Scientist: A leucine on one helix of our target, a four helix bundle protein from Hymenobacter, meets a nanobody with both its side chain and its backbone.

The target is: MHDYRELRVWQDAINLAVEVYQLTSLFPSSEKFNLVSQMNRAAVLVGSNIGEGAGRASNAEFTQFLHYASGSCTELITQIVIAERLGFASKEGAETVSARVQSVHRQIISLIQTLRKG

The starting nanobody is: EVQLVESGGGLVQTGGSLRLSCTASGSVTFKYAAGWYRQVPGTQYELVAGIIWSGLLQYEDSVKGRFTISRDNAKNTLYLQMNSLKPEDTGMYYCAGTDLETGELSWGQGTQVTVSS

Predicted complex (target, then binder):
């Protein structure tokens, strides 16, 4: 059993969450308990679900948590689009962070496929 | 106690340039989230330019291509290079850095930028 902290997808998810926290810290303070809170939660849940799933005994349990992580990725992408349309995030910044979410998302899907084969 | 000091504002003609500087001290750093905000008369404060630890940049649409944010972590200084200035850029400009004691942004006192036609 490999340590989940050595998984590239977990490492990338942690870095993504830190980046989201810093990006949302620049948003208007009026959003601290609204969009900022929601985006930060979604970003944290990506890595949290990967880590929790990796600690489970079976591939089926791991896969279930990877599906939760996948859902958090699509939620976060949606929230980034909202942030861009509200003018809180620039188009360039939103595209960059969305691409990083999409990269993590693809790694999650690839891992799910691997677990189903084995 | 003042932990953020802006400088470099002033009066400039349309098409001109200014470079704003902000020096942080105490518990405030530009190493993480940092940015420049402005208040245009009759409006709310808006992020003009931001930078985070990874180097990811944020610019308000109206300043893209004209303004450049940068930092010098060794000097604990944040910069805003403002080119091709327009009267619409007139306003009070504030720097913001991360306060390591609170984990939130701390703001300076501001520097006035006035662009005449």
């Amino acid at each position: 059993m490999h340590d989940y902290r050595e998984l590239r997808v977990w490492q990338d998810a942690i870095n993504l969450a830190v980046e989201v926290y810093q990006l949302t810290s620049l948003f208007p303070s009026s959003e601290k308990f609204n969009l900022v809170s929601q985006m930060n939660r979604a970003a944290v849940l990506v890595g949290s679900n990967i880590g929790e799933g990796a600690g489970r005994a079976s591939n089926a349990e791991f896969t279930q948590f990877l599906h939760y992580a996948s859902g958090s990725c699509t939620e976060l992408i949606t929230q980034i689009v909202i942030a861009e349309r509200l003018g809180f995030a620039s188009k360039e910044g939103a595209e960059t962070v969305s691409a990083r979410v999409q990269s993590v998302h693809r790694q999650i899907i690839s891992l799910i496929q691997t677990l189903r084969k084995g | 106690e003042v932990q953020l000091v802006e400088s470099g504002g002033g009066l400039v003609q349309t098409g001109g340039s200014l470079r704003l500087s902000c020096t942080a001290s105490g518990s405030v750093t530009f190493k993480y989230a940092a940015g420049w905000y402005r208040q245009v008369p009759g409006t709310q404060y808006e992020l003009v330019a931001g930078i985070i630890w990874s180097g990811l940049l944020q610019y308000e649409d109206s300043v893209k291509g004209r303004f450049t944010i940068s930092r010098d972590n060794a000097k604990n200084t944040l910069y805003l290079q403002m080119n091709s200035l327009k009267p619409e850029d007139t306003g009070m400009y504030y720097c913001a850095g991360t306060d390591l004691e609170t984990g939130e942004l701390s703001w300076g006192q501001g520097t006035q930028v006035t662009v005449s036609s």

What surrounds that leucine?

Colleague: Numbering each chain sequentially, it's target Leu26, which meets binder framework residues Tyr37 and Leu47. The binder's CDR2 loop covers target Glu19, Gln22 and Ser90, while CDR3 reaches target Lys32. All structures and binding outcomes here are computed, not measured.

Scientist: Binder Tyr32, in CDR1, grazes target Gln22. With Tyr32→Asn, would the complex be more or less stable?

Colleague: More stable, by prediction, so this becomes the running best, on which new mutants are built. Asn32 still only grazes Gln22, but binder Ala33 gains packing against target Leu26. Perhaps the smaller residue lets the loop settle closer.

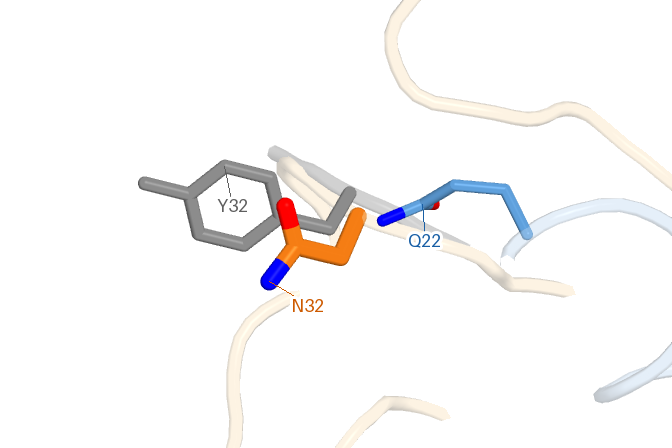
Tyr32→Asn beside target Gln22, with the old side chain gray, the new one orange and target residues blue. These views use one predicted model apiece and draw its polar contacts as dashes; a bond that most other predictions lack is treated as absent in the text.

Scientist: Binder Leu57, in CDR2, brushes target Ser90. Any binding benefit from Leu57→Ile?

Colleague: No predicted benefit or harm, so Leu57 stays. Ile57 has no steady target contact. Binder Asn32 gains a hydrogen bond to target Gln22 while binder Gln58 loses packing against target Leu23, changes that may cancel.

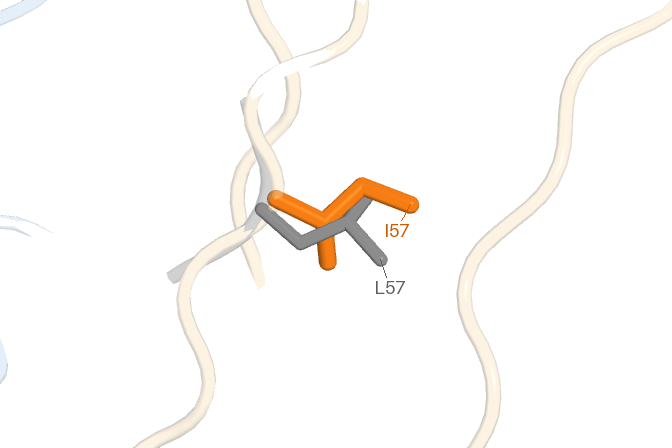
Leu57→Ile, with no target residue near enough to draw.

Scientist: Binder Ala34, in CDR1, lightly touches target Leu26. What does Ala34→Leu do to binding?

Colleague: Predicted binding becomes much weaker, with no reliable docking arrangement. This position usually faces a nanobody's core, where added bulk could displace the binding surface.

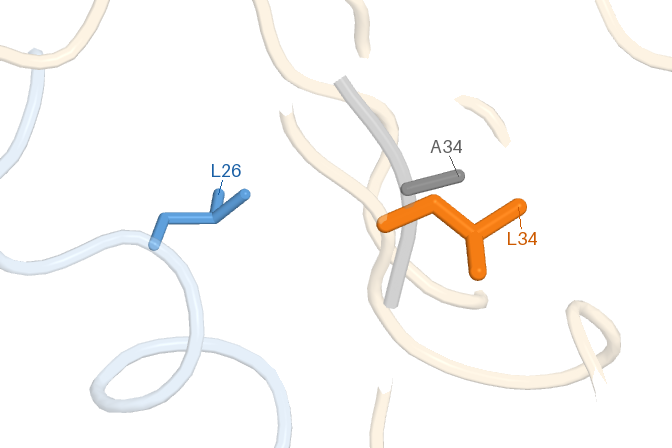
Ala34→Leu near target Leu26.

Scientist: Binder Ala33, in CDR1, rests against target Gln22 and Leu26, its backbone hydrogen-bonding to Gln22. Does Ala33→Gly gain or lose affinity?

Colleague: It loses much of its predicted affinity, and its placement is uncertain. Removing the methyl group probably costs packing and loosens the backbone.

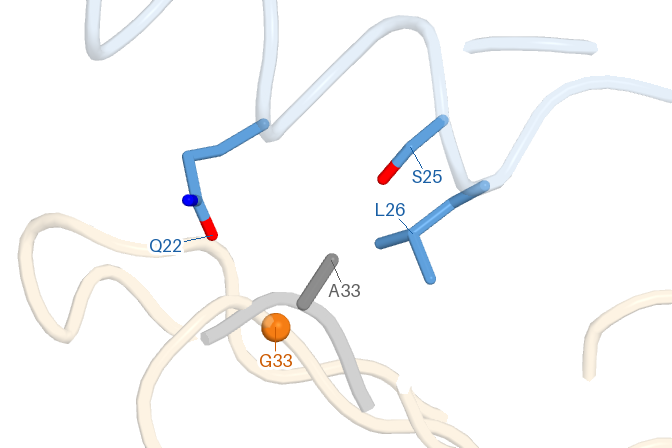
Ala33→Gly overlaid on the earlier pose, with target Gln22, Ser25 and Leu26.

Scientist: Binder Leu105, in CDR3, packs against target Leu26, which binder Ala34 skims. What's the expected outcome of Ala34→Gly + Leu105→Met?

Colleague: Probably greatly diminished binding, with no convincing complex. Both mutations add flexibility, which may unsettle the fit, but their effects can't be separated.

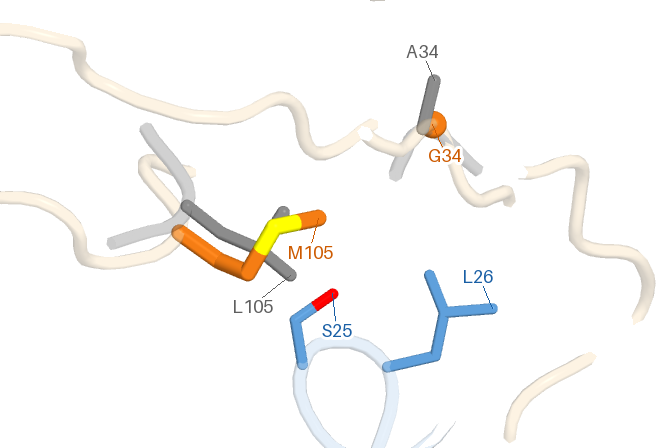
Ala34→Gly + Leu105→Met near target Ser25 and Leu26.

Scientist: Binder Gly35, in CDR1, just reaches target Leu26. Suppose Gly35→Thr goes in. What happens to binding?

Colleague: It's predicted to weaken sharply, without a dependable pose. There may be no room for a side chain so near Leu26.

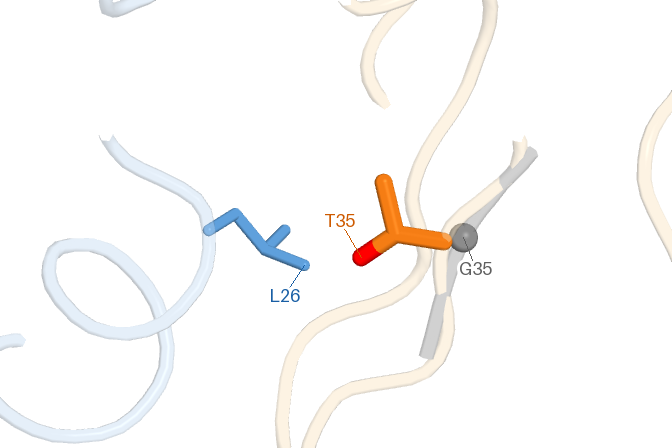
Gly35→Thr overlaid on the earlier pose, with target Leu26.

Scientist: Binder Leu56, in CDR2, lies against target Thr96. Would Leu56→Trp make the complex more or less stable?

Colleague: Less stable in the prediction, although Trp56 contacts target Glu19, Thr96, Val97 and Arg100. Binder Gln58 loses its packing against target Leu23, so the large ring may shift the loop.

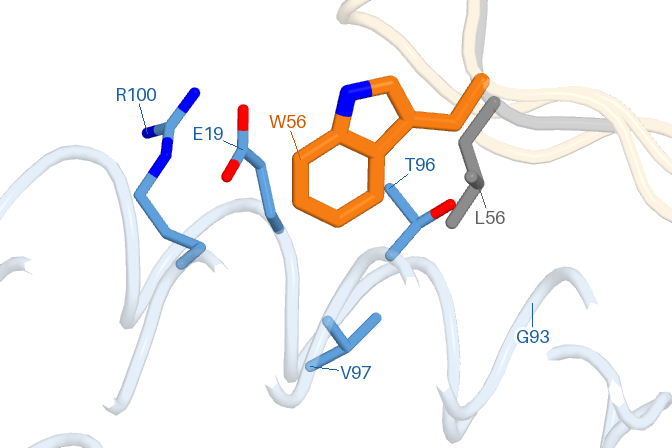
Leu56→Trp among target Glu19, Gly93, Thr96, Val97 and Arg100.

Scientist: In the binder's CDR2, Ile52 packs against target Glu19 and Gln22, and Tyr59 grazes target Ser90. Any benefit from Ile52→Thr + Tyr59→Asn?

Colleague: None. The pair is a large predicted liability and finds no clear binding mode. Threonine may cover the carbon stems of Glu19 and Gln22 poorly, though Asn59 could contribute.

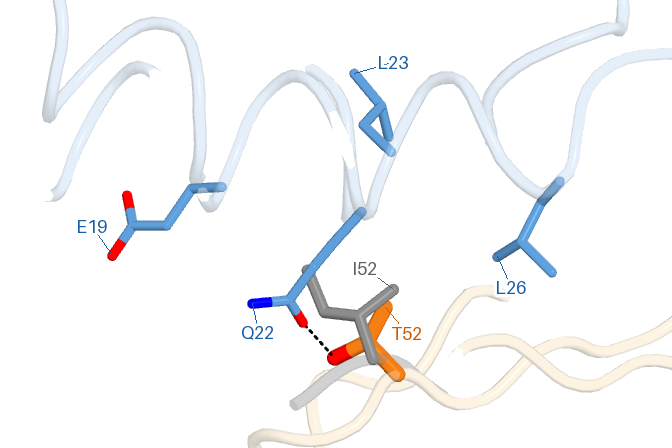
Ile52→Thr with target Glu19, Gln22, Leu23 and Leu26.

Scientist: Binder Ala33 contacts target Gln22 and Leu26, and binder Glu104, in CDR3, forms a salt bridge with target Lys32. What follows from Ala33→His + Glu104→Tyr?

Colleague: Modelled binding becomes far weaker, and the contacts are unresolved. Histidine may be too bulky, and tyrosine lacks the charge for a salt bridge. Either could be responsible.

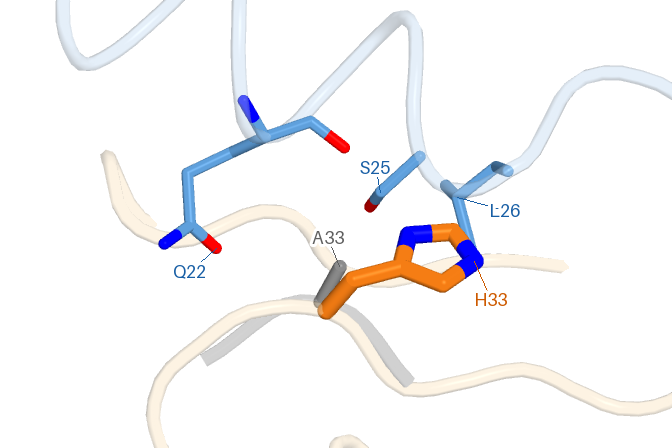
Ala33→His overlaid on the earlier pose, with target Gln22, Ser25 and Leu26.

Scientist: Binder Trp53, in CDR2, leans on target Val18 and Gln22, while binder Tyr59 brushes target Ser90. Does Trp53→Gly + Tyr59→Trp gain or lose affinity?

Colleague: It gains greatly in predicted affinity, and both mutations join Asn32 in the running best. Gly53 makes a backbone hydrogen bond to Gln22, and Trp59 packs against target Glu92. Glycine may let the backbone approach while the new ring widens the interface, but neither earns the credit alone.

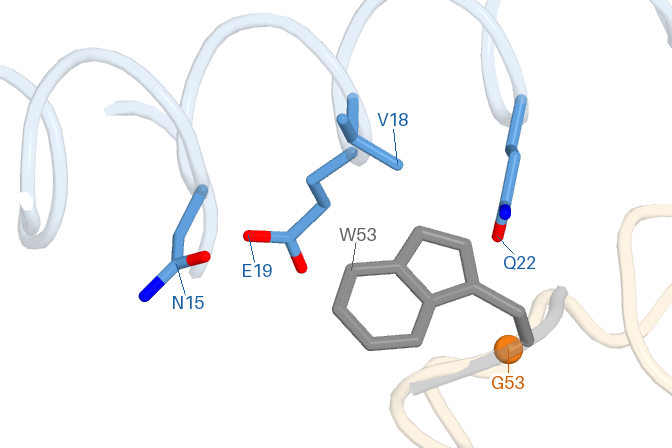
Trp53→Gly with target Asn15, Val18, Glu19 and Gln22.

Scientist: Binder Gly35 still skims target Leu26. What's expected of Gly35→Gln?

Colleague: Probably much poorer binding, with no trustworthy pose. Flexible glutamine fares like branched threonine, which suggests a shortage of space.

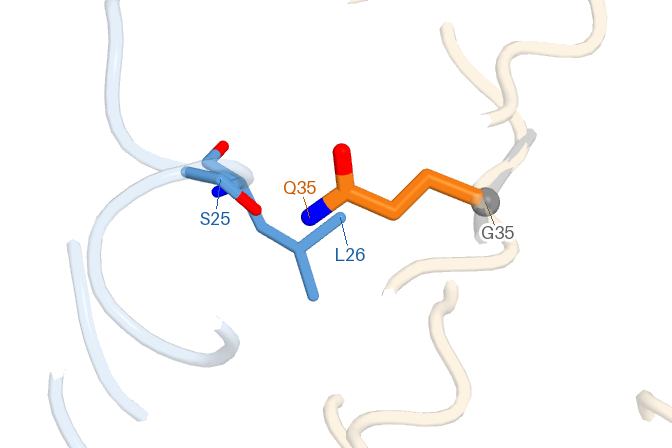
Gly35→Gln overlaid on the earlier pose, with target Ser25 and Leu26.

Scientist: Binder Gly50, in CDR2, grazes target Leu26, and binder Leu56 now covers target Gly93 and Thr96. Suppose Gly50→Lys + Leu56→Ile goes in?

Colleague: Binding is expected to weaken greatly, and no clear docking emerges. Lysine may force bulk and charge against hydrophobic Leu26, though isoleucine's branching could also matter.

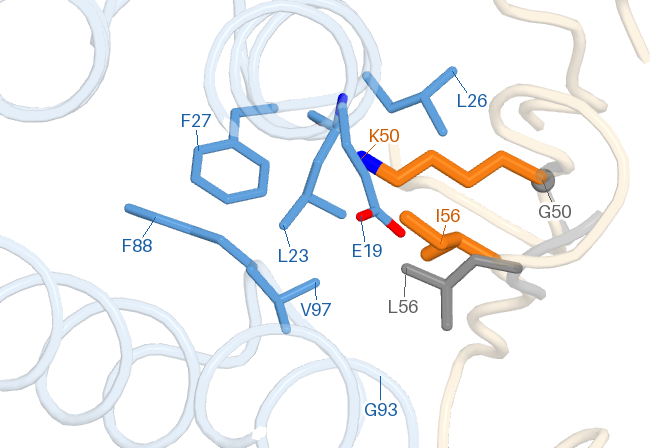
Gly50→Lys + Leu56→Ile overlaid on the earlier pose, with target residues including Leu23, Leu26 and Gly93.

Scientist: Binder Ile52 sits against target Glu19 and Gln22, and binder Trp59 against target Glu92. Is the complex more or less stable with Ile52→Leu + Trp59→Tyr?

Colleague: Far less stable, as modelled, with uncertain placement. Isoleucine's shape, tryptophan's broader ring or both may be important.

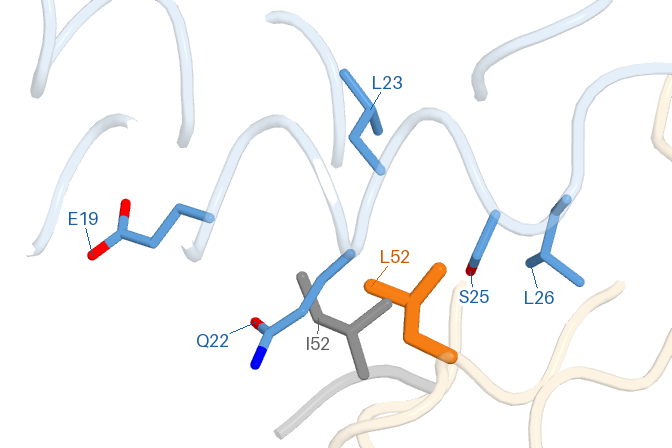
Ile52→Leu with target Glu19, Gln22, Leu23, Ser25 and Leu26.

Scientist: Binder Ala33 meets target Gln22 and Leu26, and binder Leu56 meets target Gly93 and Thr96. Any benefit from Ala33→Pro + Leu56→Met?

Colleague: None, it's a severe predicted liability. Pro33 keeps both contacts, but Met56 only grazes target Glu92, and binder Gln58 loses its hydrogen bonds to target Ser90. Either mutation might pull CDR2 out of position.

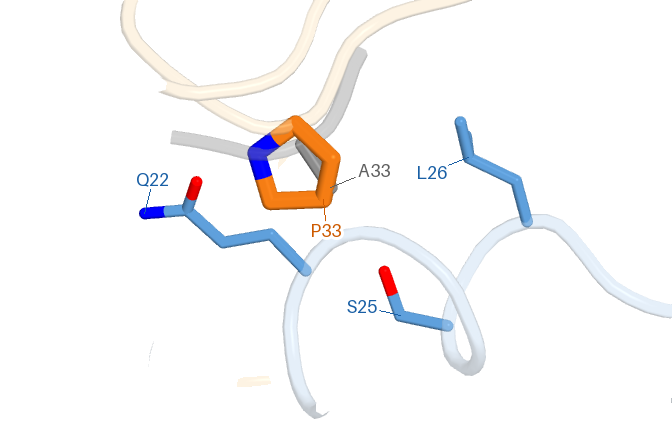
Ala33→Pro with target Gln22, Ser25 and Leu26.

Scientist: Binder Ser54, in CDR2, hydrogen-bonds to target Glu19. What consequence does Ser54→Arg have?

Colleague: Computed binding becomes much weaker, with no well-defined complex. Although its charge complements Glu19, arginine is probably too long to replace serine's close hydrogen bond.

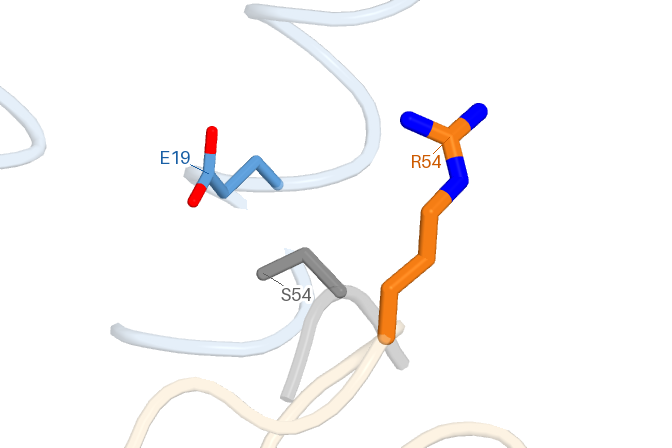
Ser54→Arg overlaid on the earlier pose, with target Glu19.

Scientist: Binder Ala34 has only slight contact with target Leu26. Does Ala34→Pro gain or lose affinity?

Colleague: Predicted affinity falls steeply, and the binder can't be placed reliably. Proline may distort the backbone. Alongside the leucine and glycine mutants, this suggests alanine supports the local fold.

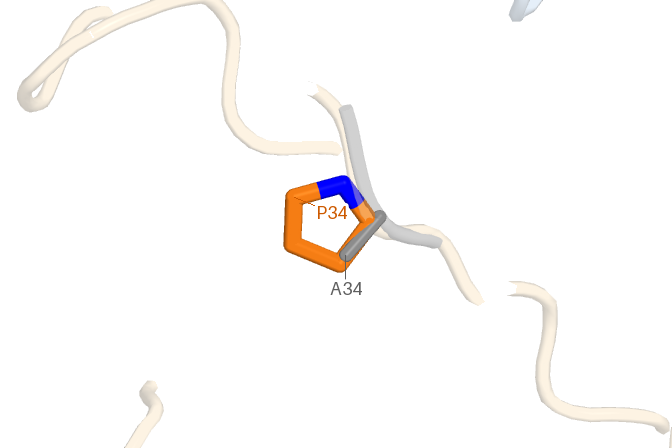
Ala34→Pro, with no target residue near enough to draw.

Scientist: Binder Leu105 now just brushes target Ser25 and Leu26. What's the expected outcome of Leu105→Asn?

Colleague: Probably diminished binding. Asn105 hydrogen-bonds to the Ser25 backbone, and binder Gln58 gains packing against Leu26, but binder Ala33 loses its own. The new bond may not repay the loss of hydrophobic cover.

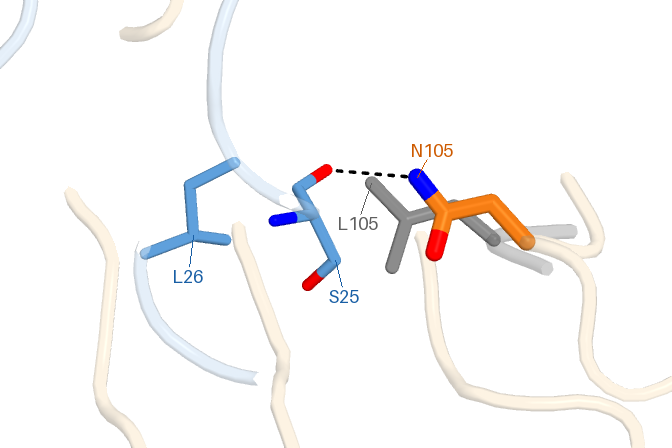
Leu105→Asn with target Ser25 and Leu26.

Scientist: Which design is best overall?

Colleague: The one carrying Tyr32→Asn + Trp53→Gly + Tyr59→Trp, predicted to bind far better than the start.

Its sequence is: EVQLVESGGGLVQTGGSLRLSCTASGSVTFKNAAGWYRQVPGTQYELVAGIIGSGLLQWEDSVKGRFTISRDNAKNTLYLQMNSLKPEDTGMYYCAGTDLETGELSWGQGTQVTVSS

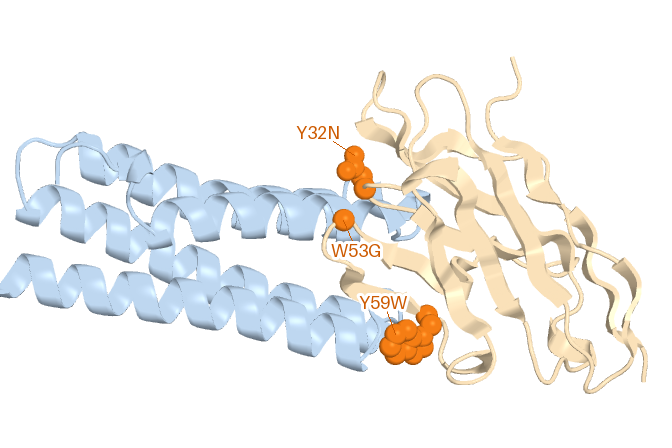
The final complex, with the target pale blue, the binder pale orange and side chains differing from the start as orange spheres.

Scientist: So what does this target want from a binder?

Colleague: The predictions favor a close fit around target Gln22 and Leu26. The binder supplies small Ala33 and hydrophobic Leu47 and Ile52 for packing, with hydrogen bonds from Tyr37 to the Leu26 backbone and from the Gly53 backbone to Gln22. On the other contacted helix, aliphatic binder Leu56 covers target Gly93 and Thr96, and aromatic binder Trp59 meets target Glu92.

The favored design also keeps polar partners: short binder Ser54 for target Glu19, binder Gln58 for target Ser90, and acidic binder Glu104 for target Lys32.

Within the binder, the predictions prefer asparagine to tyrosine at 32, leucine to asparagine at 105, and Gly53 with Trp59 as a pair. They argue against replacing Ala33, Ala34 or Gly35, against bulk at 54 or 56, and, on paired mutations only, against altering Gly50 or Ile52. A small residue with little target contact can be hard to replace, and extra contacts needn't improve predicted binding.